# An antibody Fv against a lysine-rich helical surface

A surface that mixes lysines with exposed hydrophobic side chains poses an awkward problem: a binder has to cover the nonpolar patches without burying charges that have no partner. Such is the largely helical site considered here, on a DUF3347 domain-containing protein from Cyclobacteriaceae.

Target sequence: MKKLFILAAFVFGAFFFQEVKAQIPSIPKMDLQTQVLGALNTFDGLGLSADHESKLKANNQSFTDDIFKVLNSSATDAVKKNQFLDLKKTRQNFLMGLLGQQLLGNYNKSVTNLIKPFKKQLGLAALAF

Starting Fv: VH: QITLKESGPTLVKPTQTLTLTCTVSGFSLTSYEVNWIRQPPGKALEWLGVISPFGWTLYNAAFMSRLTITKDNSKNQVVLTMNNMDPVDTATYYCARDVFNGKSPYIEYWGQGTLVTVSS VL: DIQMTQSPSSLSASVGDRVTITCKASQDVNGDVAWYQQKPGKAPKLLIYDASNRHTGVPDRFSGSGYGTDFTFTISSLQPEDIATYFCQQDYGFEDTFGQGTKLEIK

Folding the sequences together gives this model.
Amino acid sequence: MKKLFILAAFVFGAFFFQEVKAQIPSIPKMDLQTQVLGALNTFDGLGLSADHESKLKANNQSFTDDIFKVLNSSATDAVKKNQFLDLKKTRQNFLMGLLGQQLLGNYNKSVTNLIKPFKKQLGLAALAF
Amino acid sequence: QITLKESGPTLVKPTQTLTLTCTVSGFSLTSYEVNWIRQPPGKALEWLGVISPFGWTLYNAAFMSRLTITKDNSKNQVVLTMNNMDPVDTATYYCARDVFNGKSPYIEYWGQGTLVTVSS
Amino acid sequence: DIQMTQSPSSLSASVGDRVTITCKASQDVNGDVAWYQQKPGKAPKLLIYDASNRHTGVPDRFSGSGYGTDFTFTISSLQPEDIATYFCQQDYGFEDTFGQGTKLEIK
């Protein structure tokens, strides 16, 4: 698994944040949501119009909020699985209408690469990406 | 010293539920995820699932209907529960922790494994 | 689900030989492949990550290469202590998947 944040965890002194030394950094729960949103809002090389970026950012915010609402809920894993698959379906339909097939394909590949470090930390929410 | 150790029954009858416990040392379960992986004799490793520092789980789709991973952070224990065991589930079961060395986290720290035999 | 097809399934070679093992992914996994060594009765040990990077403490004779679907693991000069089963793993997809393994024996 990849982690984007490298945190220092040293025996020798106080760390303000964990750094890599062949270890997976710990990420606070609130930082994880921010990291996911940041990955979704990475548009470099996609050639999006300002209008498309604005609409995509709004959807990304709503989608991320919904993902973490499901993660933090008391629902069973079976229910959460269905909720994440429904979130994916709704989002992919919106993205297809906004971006069209080629841009959507490029964006989805970028997102897949950027969230890999978080996939195991996201648990069942990884199904929505 | 980072260690993981699997414990539980080594013989289970078909249809029974398997429960294995992974006891960890040298790291906190609130900071690192723990995987379960199995290896049938002479066959490929199969990733079963993972539990995150936050308690969220992700399962291999082939096992999801009968697999549960839980943990107790204060006891340093991660528990695998697998329902409806069958002889094809005979395998060495490992718990394991990832490390991040670049672009991908990798499974670096493995328990010694425990062989679970499923037979009548 | 992404399958990793490893070949050969077994291999016999002499000390000093160059050994090559391949993995083919059922779809593009970028460079997200690791290689493990497993000695009899022991847990696996990470050798190579991100297709080509040696993990800390791994001897220079172990190397890896590849991108996309085709990956190669090489031991440049086989040593007696290299008797083991070797396997690849992809970490691109949602679930981790492993190759079937290559059992390496020394003549």
């Amino acid at each position: 698994m990849k982690k984007l944040f490298i945190l220092a965890a040293f025996v020798f002194g106080a760390f303000f944040f964990q750094e890599v030394k062949a270890q997976i950094p710990s990420i606070p729960k609130m930082d994880l949501q921010t990291q996911v949103l940041g990955a979704l809002n990475t548009f470099d090389g996609l050639g999006l119009s300002a209008d498309h970026e604005s609409k995509l950012k709004a959807n990304n915010q709503s989608f991320t909020d919904d993902i973490f609402k499901v993660l933090n809920s008391s629902a069973t894993d079976a229910v959460k699985k269905n909720q994440f698959l429904d979130l994916k379906k709704t989002r992919q339909n919106f993205l297809m209408g906004l971006l069209g097939q080629q841009l959507l394909g490029n964006y989805n590949k970028s997102v897949t690469n950027l969230i890999k470090p978080f996939k195991k930390q996201l648990g069942l929410a990884a199904l929505a990406f | 010293q980072i260690t993981l150790k699997e414990s539980g029954p080594t013989l289970v009858k078909p249809t029974q539920t398997l429960t294995l416990t992974c006891t960890v040392s040298g790291f906190s379960l609130t900071s690192y995820e723990v995987n379960w992986i199995r290896q049938p004799p002479g066959k490929a490793l199969e990733w079963l699932g993972v539990i995150s520092p936050f308690g969220w789980t992700l399962y291999n789709a082939a096992f999801m209907s009968r697999l549960t991973i839980t943990k107790d952070n204060s006891k340093n224990q991660v528990v695998l529960t697998m329902n409806n065991m069958d002889p094809v589930d005979t395998a060495t079961y490992y718990c394991a922790r990832d490390v991040f060395n670049g672009k991908s986290p990798y499974i670096e720290y493995w328990g010694q494994g425990t062989l679970v035999t499923v037979s009548s | 689900d992404i399958q990793m097809t490893q070949s050969p399934s077994s291999l016999s070679a002499s000390v000093g030989d160059r050994v090559t093992i391949t993995c083919k992914a059922s779809q593009d996994v970028n460079g997200d492949v690791a290689w493990y060594q497993q000695k009899p009765g022991k847990a696996p040990k990470l050798l190579i990550y991100d297709a080509s990077n040696r993990h800390t403490g791994v001897p220079d004779r172990f190397s890896g290469s590849g991108y996309g679907t085709d990956f190669t693991f090489t031991i440049s000069s086989l040593q007696p202590e290299d008797i083991a089963t070797y396997f690849c793993q992809q970490d691109y997809g949602f679930e981790d998947t492993f190759g079937q393994g290559t059992k390496l024996e020394i003549k």

Every structure and outcome below is a computed prediction, untested by experiment. Binder residues are marked VH or VL, and numbering runs sequentially along each chain. Each variant is compared with its parent, the best design up to that point.

## CDR-H2 and the flanking aromatics

Introducing VH T57V and VH Y109F is predicted to raise binding greatly. The starting Fv cannot be placed reliably on the target, whereas this variant docks with VH Val57, in CDR-H2, making a main-chain hydrogen bond to the backbone of target Leu124. VH Phe109, in CDR-H3, makes no consistent contact. Threonine could form the same backbone bond, so the contacts do not explain the gain. Both substitutions pass into the new parent.

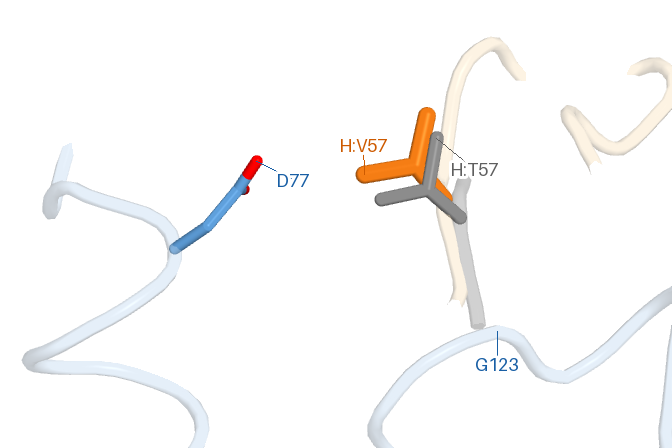
VH T57V near target Asp77 and Gly123, with the old side chain gray, the new one orange and target residues blue. Here and below, any dashes link polar atoms that lie close in one sampled model; the text counts only contacts that most of the models share.

Next comes VH Y32H with VL F94L, and the result is a far looser binder in the model. In the parent, VH Tyr32 of CDR-H1 rests against target Pro25, and VL Phe94 of CDR-L3 covers target Ala126 and Leu127. The variant has no dependable pose. Both replacements offer less nonpolar surface, and either could be responsible.

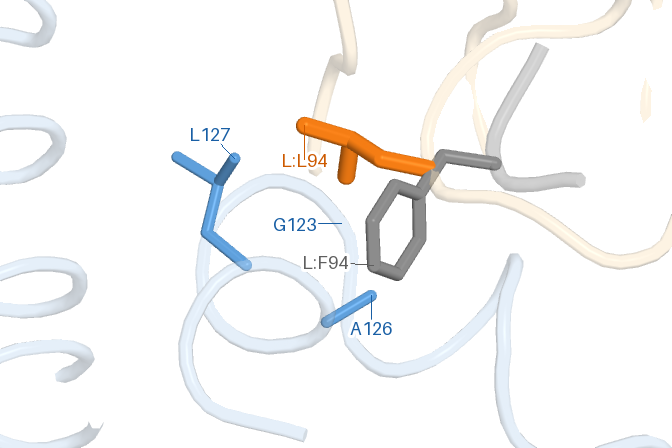
VL F94L beside target Gly123, Ala126 and Leu127.

For VH W56L with VH L58H, the computed verdict is strongly destabilizing. VH Trp56 lies against target Lys29, Phe68 and Leu71 and hydrogen-bonds to the Leu71 backbone, while VH Leu58 covers target Gly123 and Leu124. Docking becomes uncertain, plausibly because leucine lacks the indole's breadth and NH donor, and histidine brings polarity to a nonpolar patch.

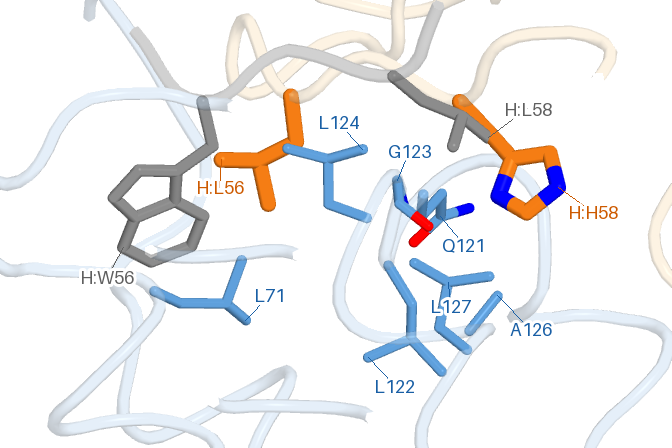
VH W56L and L58H with target Leu71, Gly123, Leu124 and their neighbors.

## CDR-L3 and CDR-H3

Predicted binding with VL G93T worsens sharply. The backbone of VL Gly93 hydrogen-bonds to target Lys119, and with threonine there the model finds no settled complex. A branched side chain may crowd this turn or disfavor a conformation open to glycine.

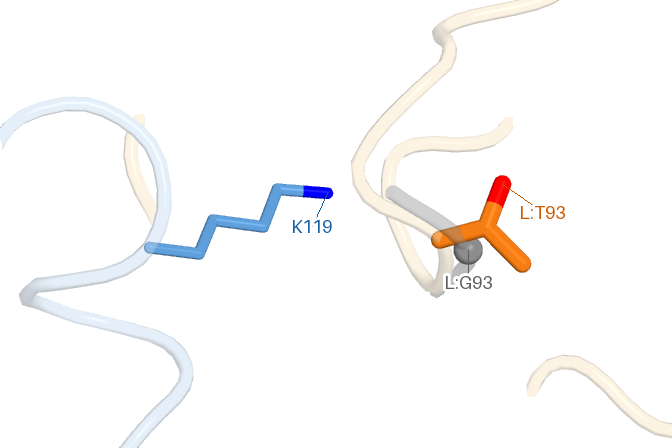
VL G93T overlaid on the parent's pose, near target Lys119.

Grafting VH N101R and VL D96Y onto the parent greatly loosens its modelled grip. VH Asn101 only brushes target Glu19 and Ala22, but VL Asp96 forms a salt bridge with target Lys120. No reliable pose remains. Removing an acid and adding a cation probably both work against so basic a surface.

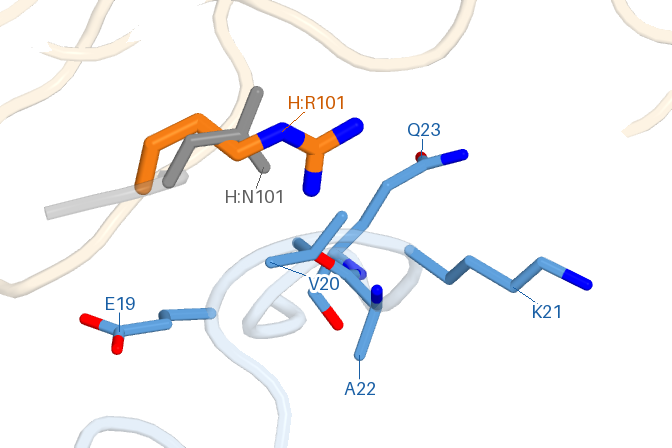
VH N101R overlaid on the parent's pose, beside target Glu19 through Gln23.

Introducing VH P105M and VL D96A is expected to lower binding severely. VH Pro105 grazes target Lys116 and Pro117 in the parent, and the variant cannot be docked with confidence. The salt bridge from VL Asp96 to target Lys120 is again removed, which makes it the natural suspect, although the methionine's effect is not isolated.

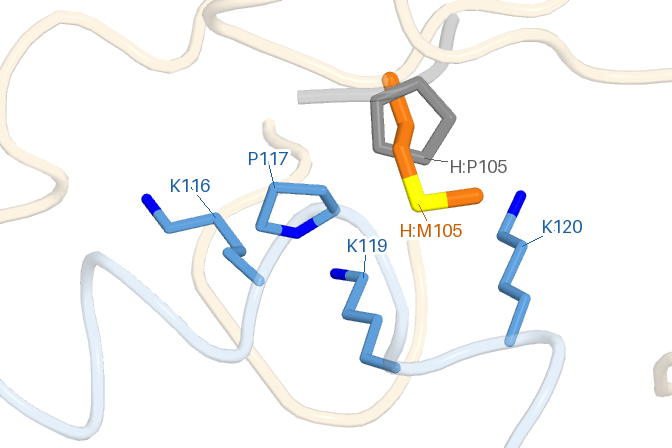
VH P105M overlaid on the parent's pose, among target Lys116, Pro117, Lys119 and Lys120.

## The VH loops around target Lys120 and Gln121

The next pair is VH Y32S and VH F100Y, giving a tighter predicted binder. VH Ser32 keeps only a glancing contact with target Pro25. Where VH Phe100 lay against target Ile24 and Pro117, VH Tyr100 meets Pro25 and hydrogen-bonds to target Gln121. The new tyrosine may take over the old one's packing while adding a polar contact. The two substitutions are carried forward together.

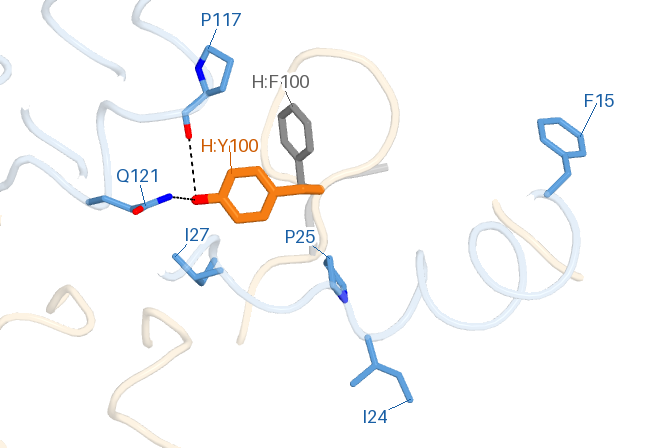
VH F100Y with target residues including Ile24, Pro25, Pro117 and Gln121.

VH S32F with VH V50W is computed to be highly destabilizing, and leaves no convincing pose. In the parent, VH Ser32 skims target Pro25 and VH Val50 sits against target Lys120. Since VH position 32 has already accommodated an aromatic ring, crowding of the lysine by tryptophan seems the likelier cause.

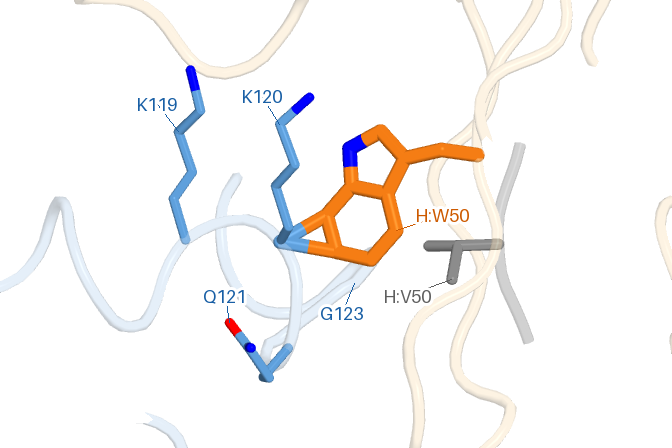
VH V50W beside target Lys119, Lys120, Gln121 and Gly123.

Modelled binding with VH D98Q and VL T56H worsens. VH Gln98 still touches target Lys120, but a neutral hydrogen bond replaces the aspartate's salt bridge. A bridge from VL Asp96 to target Lys119 also disappears. VL position 56, in CDR-L2, has no persistent contact before or after, so the lost charge probably matters more.

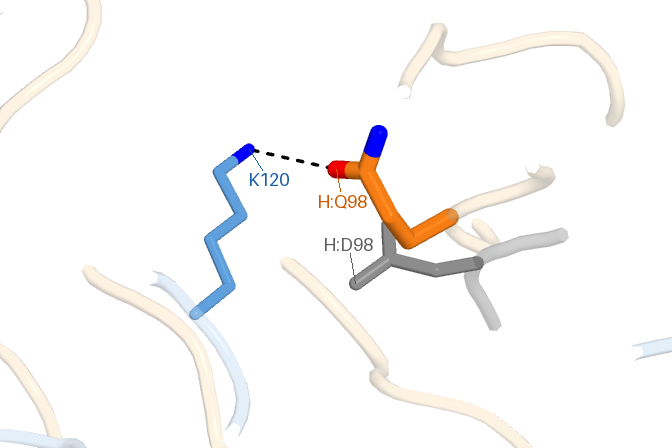
VH D98Q next to target Lys120.

Putting VH S52E and VH R97I into the parent loosens its predicted grip drastically. VH Ser52 fits against target Gln121 and hydrogen-bonds to its backbone, while VH Arg97 scarcely reaches target Gln23 and Ile24. The variant has no trustworthy placement. Glutamate may be too long for the serine's niche, or isoleucine may disturb the base of CDR-H3.

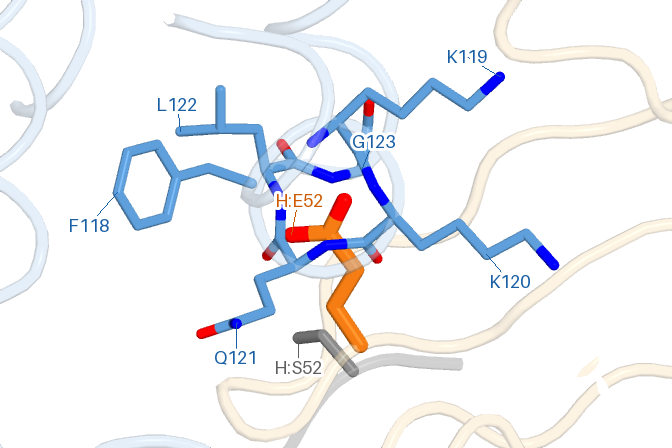
VH S52E overlaid on the parent's pose, along target Phe118 through Gly123.

Introducing VH E33K and VH F109Y is predicted to lower binding steeply, with no well-defined complex. VH Glu33 lies against target Lys120, so reversing its charge would put two cations together. VH Phe109 has no regular target contact, but reverting it undoes part of the first gain and may also contribute.

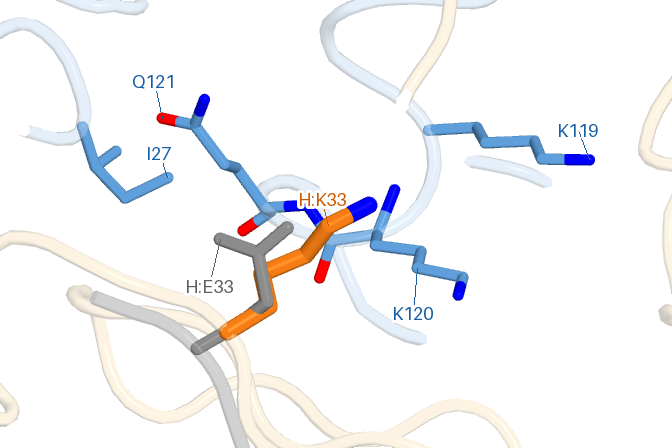
VH E33K overlaid on the parent's pose, near target Ile27 and Lys119 through Gln121.

## CDR-H3 and the neighboring loops

Here VH P105L is evaluated alone, and it gives a tighter binder in the model. In this parent the proline contacts only target Lys120, whereas leucine spans Lys116, Lys119 and Lys120, presumably along their aliphatic stems. VH Leu58, Asp98 and Tyr100 gain packing against target Ala126, Lys120 and Lys116, respectively. These gains apparently outweigh the loss of a hydrogen bond from VH Tyr59 to target Asp77 and of the bridge from VL Asp96 to target Lys119. This variant becomes the parent.

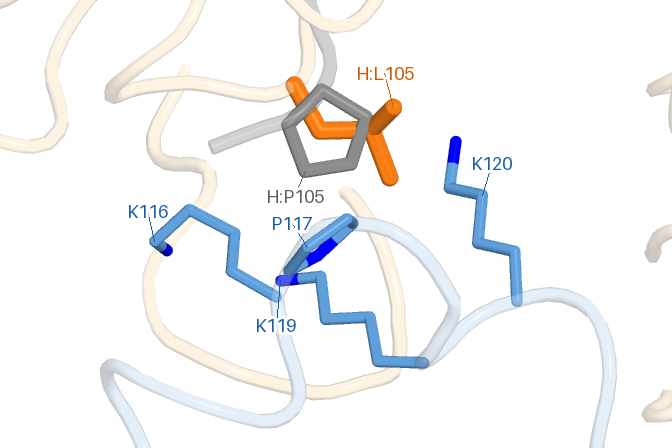
VH P105L among target Lys116, Pro117, Lys119 and Lys120.

For VH F54Y with VL D96S, the predicted verdict is destabilizing. Either ring at VH position 54 contacts target Leu32, but VL Ser96 gives up the salt bridge to target Lys120. VL Asp91 picks up that lysine, and the VL Tyr92 backbone bonds to target Lys119. This seems to compensate only partly, although the added tyrosine hydroxyl could carry its own cost.

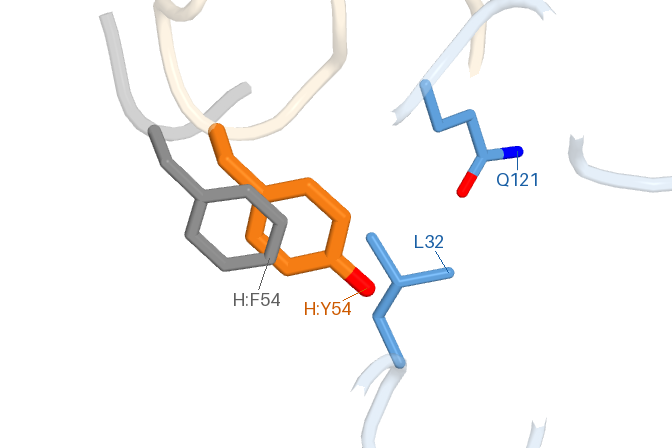
VH F54Y near target Leu32 and Gln121.

Computed binding with VH E108D worsens. Neither acid makes a lasting target contact. Elsewhere, VH Phe54 gains packing against target Gln121 and VL Tyr92 gains a backbone hydrogen bond to target Lys119, so the contacts leave the decline unexplained.

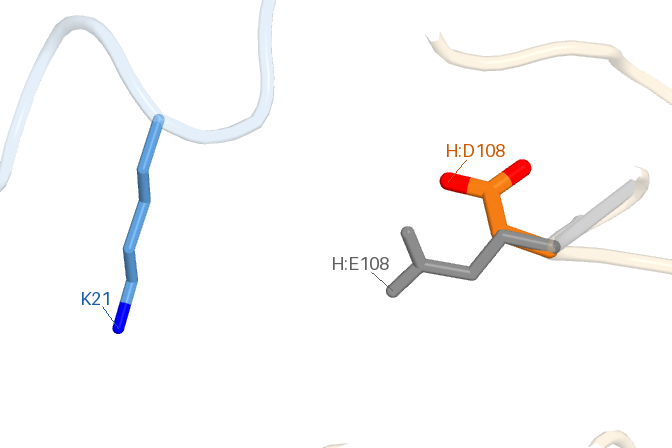
VH E108D with target Lys21.

Grafting VH V50Y and VH D98I onto the parent greatly weakens its expected grip, and the docking loses definition. Both original residues touch target Lys120, and VH Asp98 also pairs with its charge. The variant probably crowds the lysine while depriving it of a counterion.

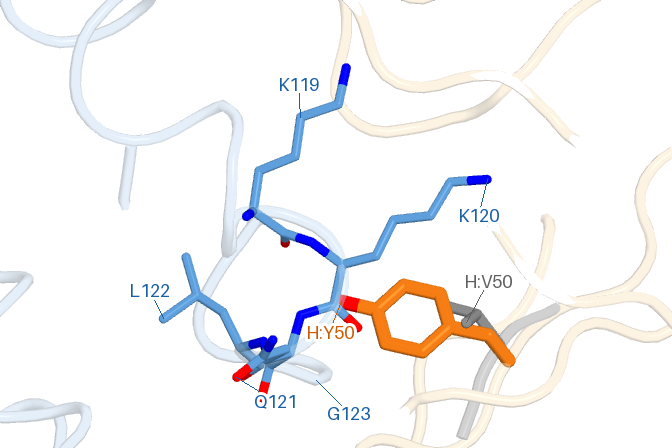
VH V50Y overlaid on the parent's pose, along target Lys119 through Gly123.

## The assembled interface

The best design overall carries VH Y32S, T57V, F100Y, P105L and Y109F, with VL unchanged. It is predicted to bind far better than the start, and its interface is modelled with moderate confidence.

Final Fv: VH: QITLKESGPTLVKPTQTLTLTCTVSGFSLTSSEVNWIRQPPGKALEWLGVISPFGWVLYNAAFMSRLTITKDNSKNQVVLTMNNMDPVDTATYYCARDVYNGKSLYIEFWGQGTLVTVSS VL: DIQMTQSPSSLSASVGDRVTITCKASQDVNGDVAWYQQKPGKAPKLLIYDASNRHTGVPDRFSGSGYGTDFTFTISSLQPEDIATYFCQQDYGFEDTFGQGTKLEIK

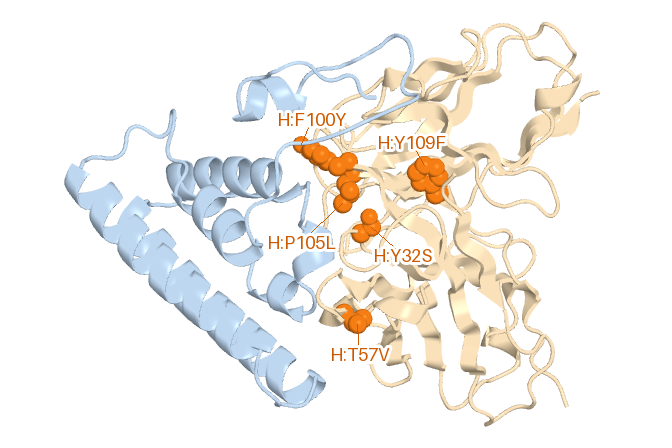
The final complex, with the target pale blue, the binder pale orange and side chains that differ from the start as orange spheres.

The predictions favor a binder that meets both the charged tips and the nonpolar stems of the target's lysines. VH Asp98 and VL Asp96 form salt bridges with target Lys120, which VH Glu33, Asn35 and Val50 also surround. VL Asp32 pairs with target Lys116, and VL Asp91 with both Lys116 and Lys119. Leucine at VH position 105 lies across all three lysines, while VH Tyr100 now rests on target Lys116 and Pro117.

Around this charged center, the models favor large hydrophobic side chains: VH Trp56 on target Phe68 and Leu71, VH Leu58 on target Leu124 and Ala126, and VL Phe94 among target Ile115, Leu122 and Phe129. VH Val57 supplies a backbone hydrogen bond, and small residues appear to suit VH positions 50 and 52 and VL position 93. The changes to avoid are removing or reversing the acids near target Lys120, enlarging those small residues and shrinking VH Trp56 or VL Phe94, though most of these cautions rest on paired substitutions.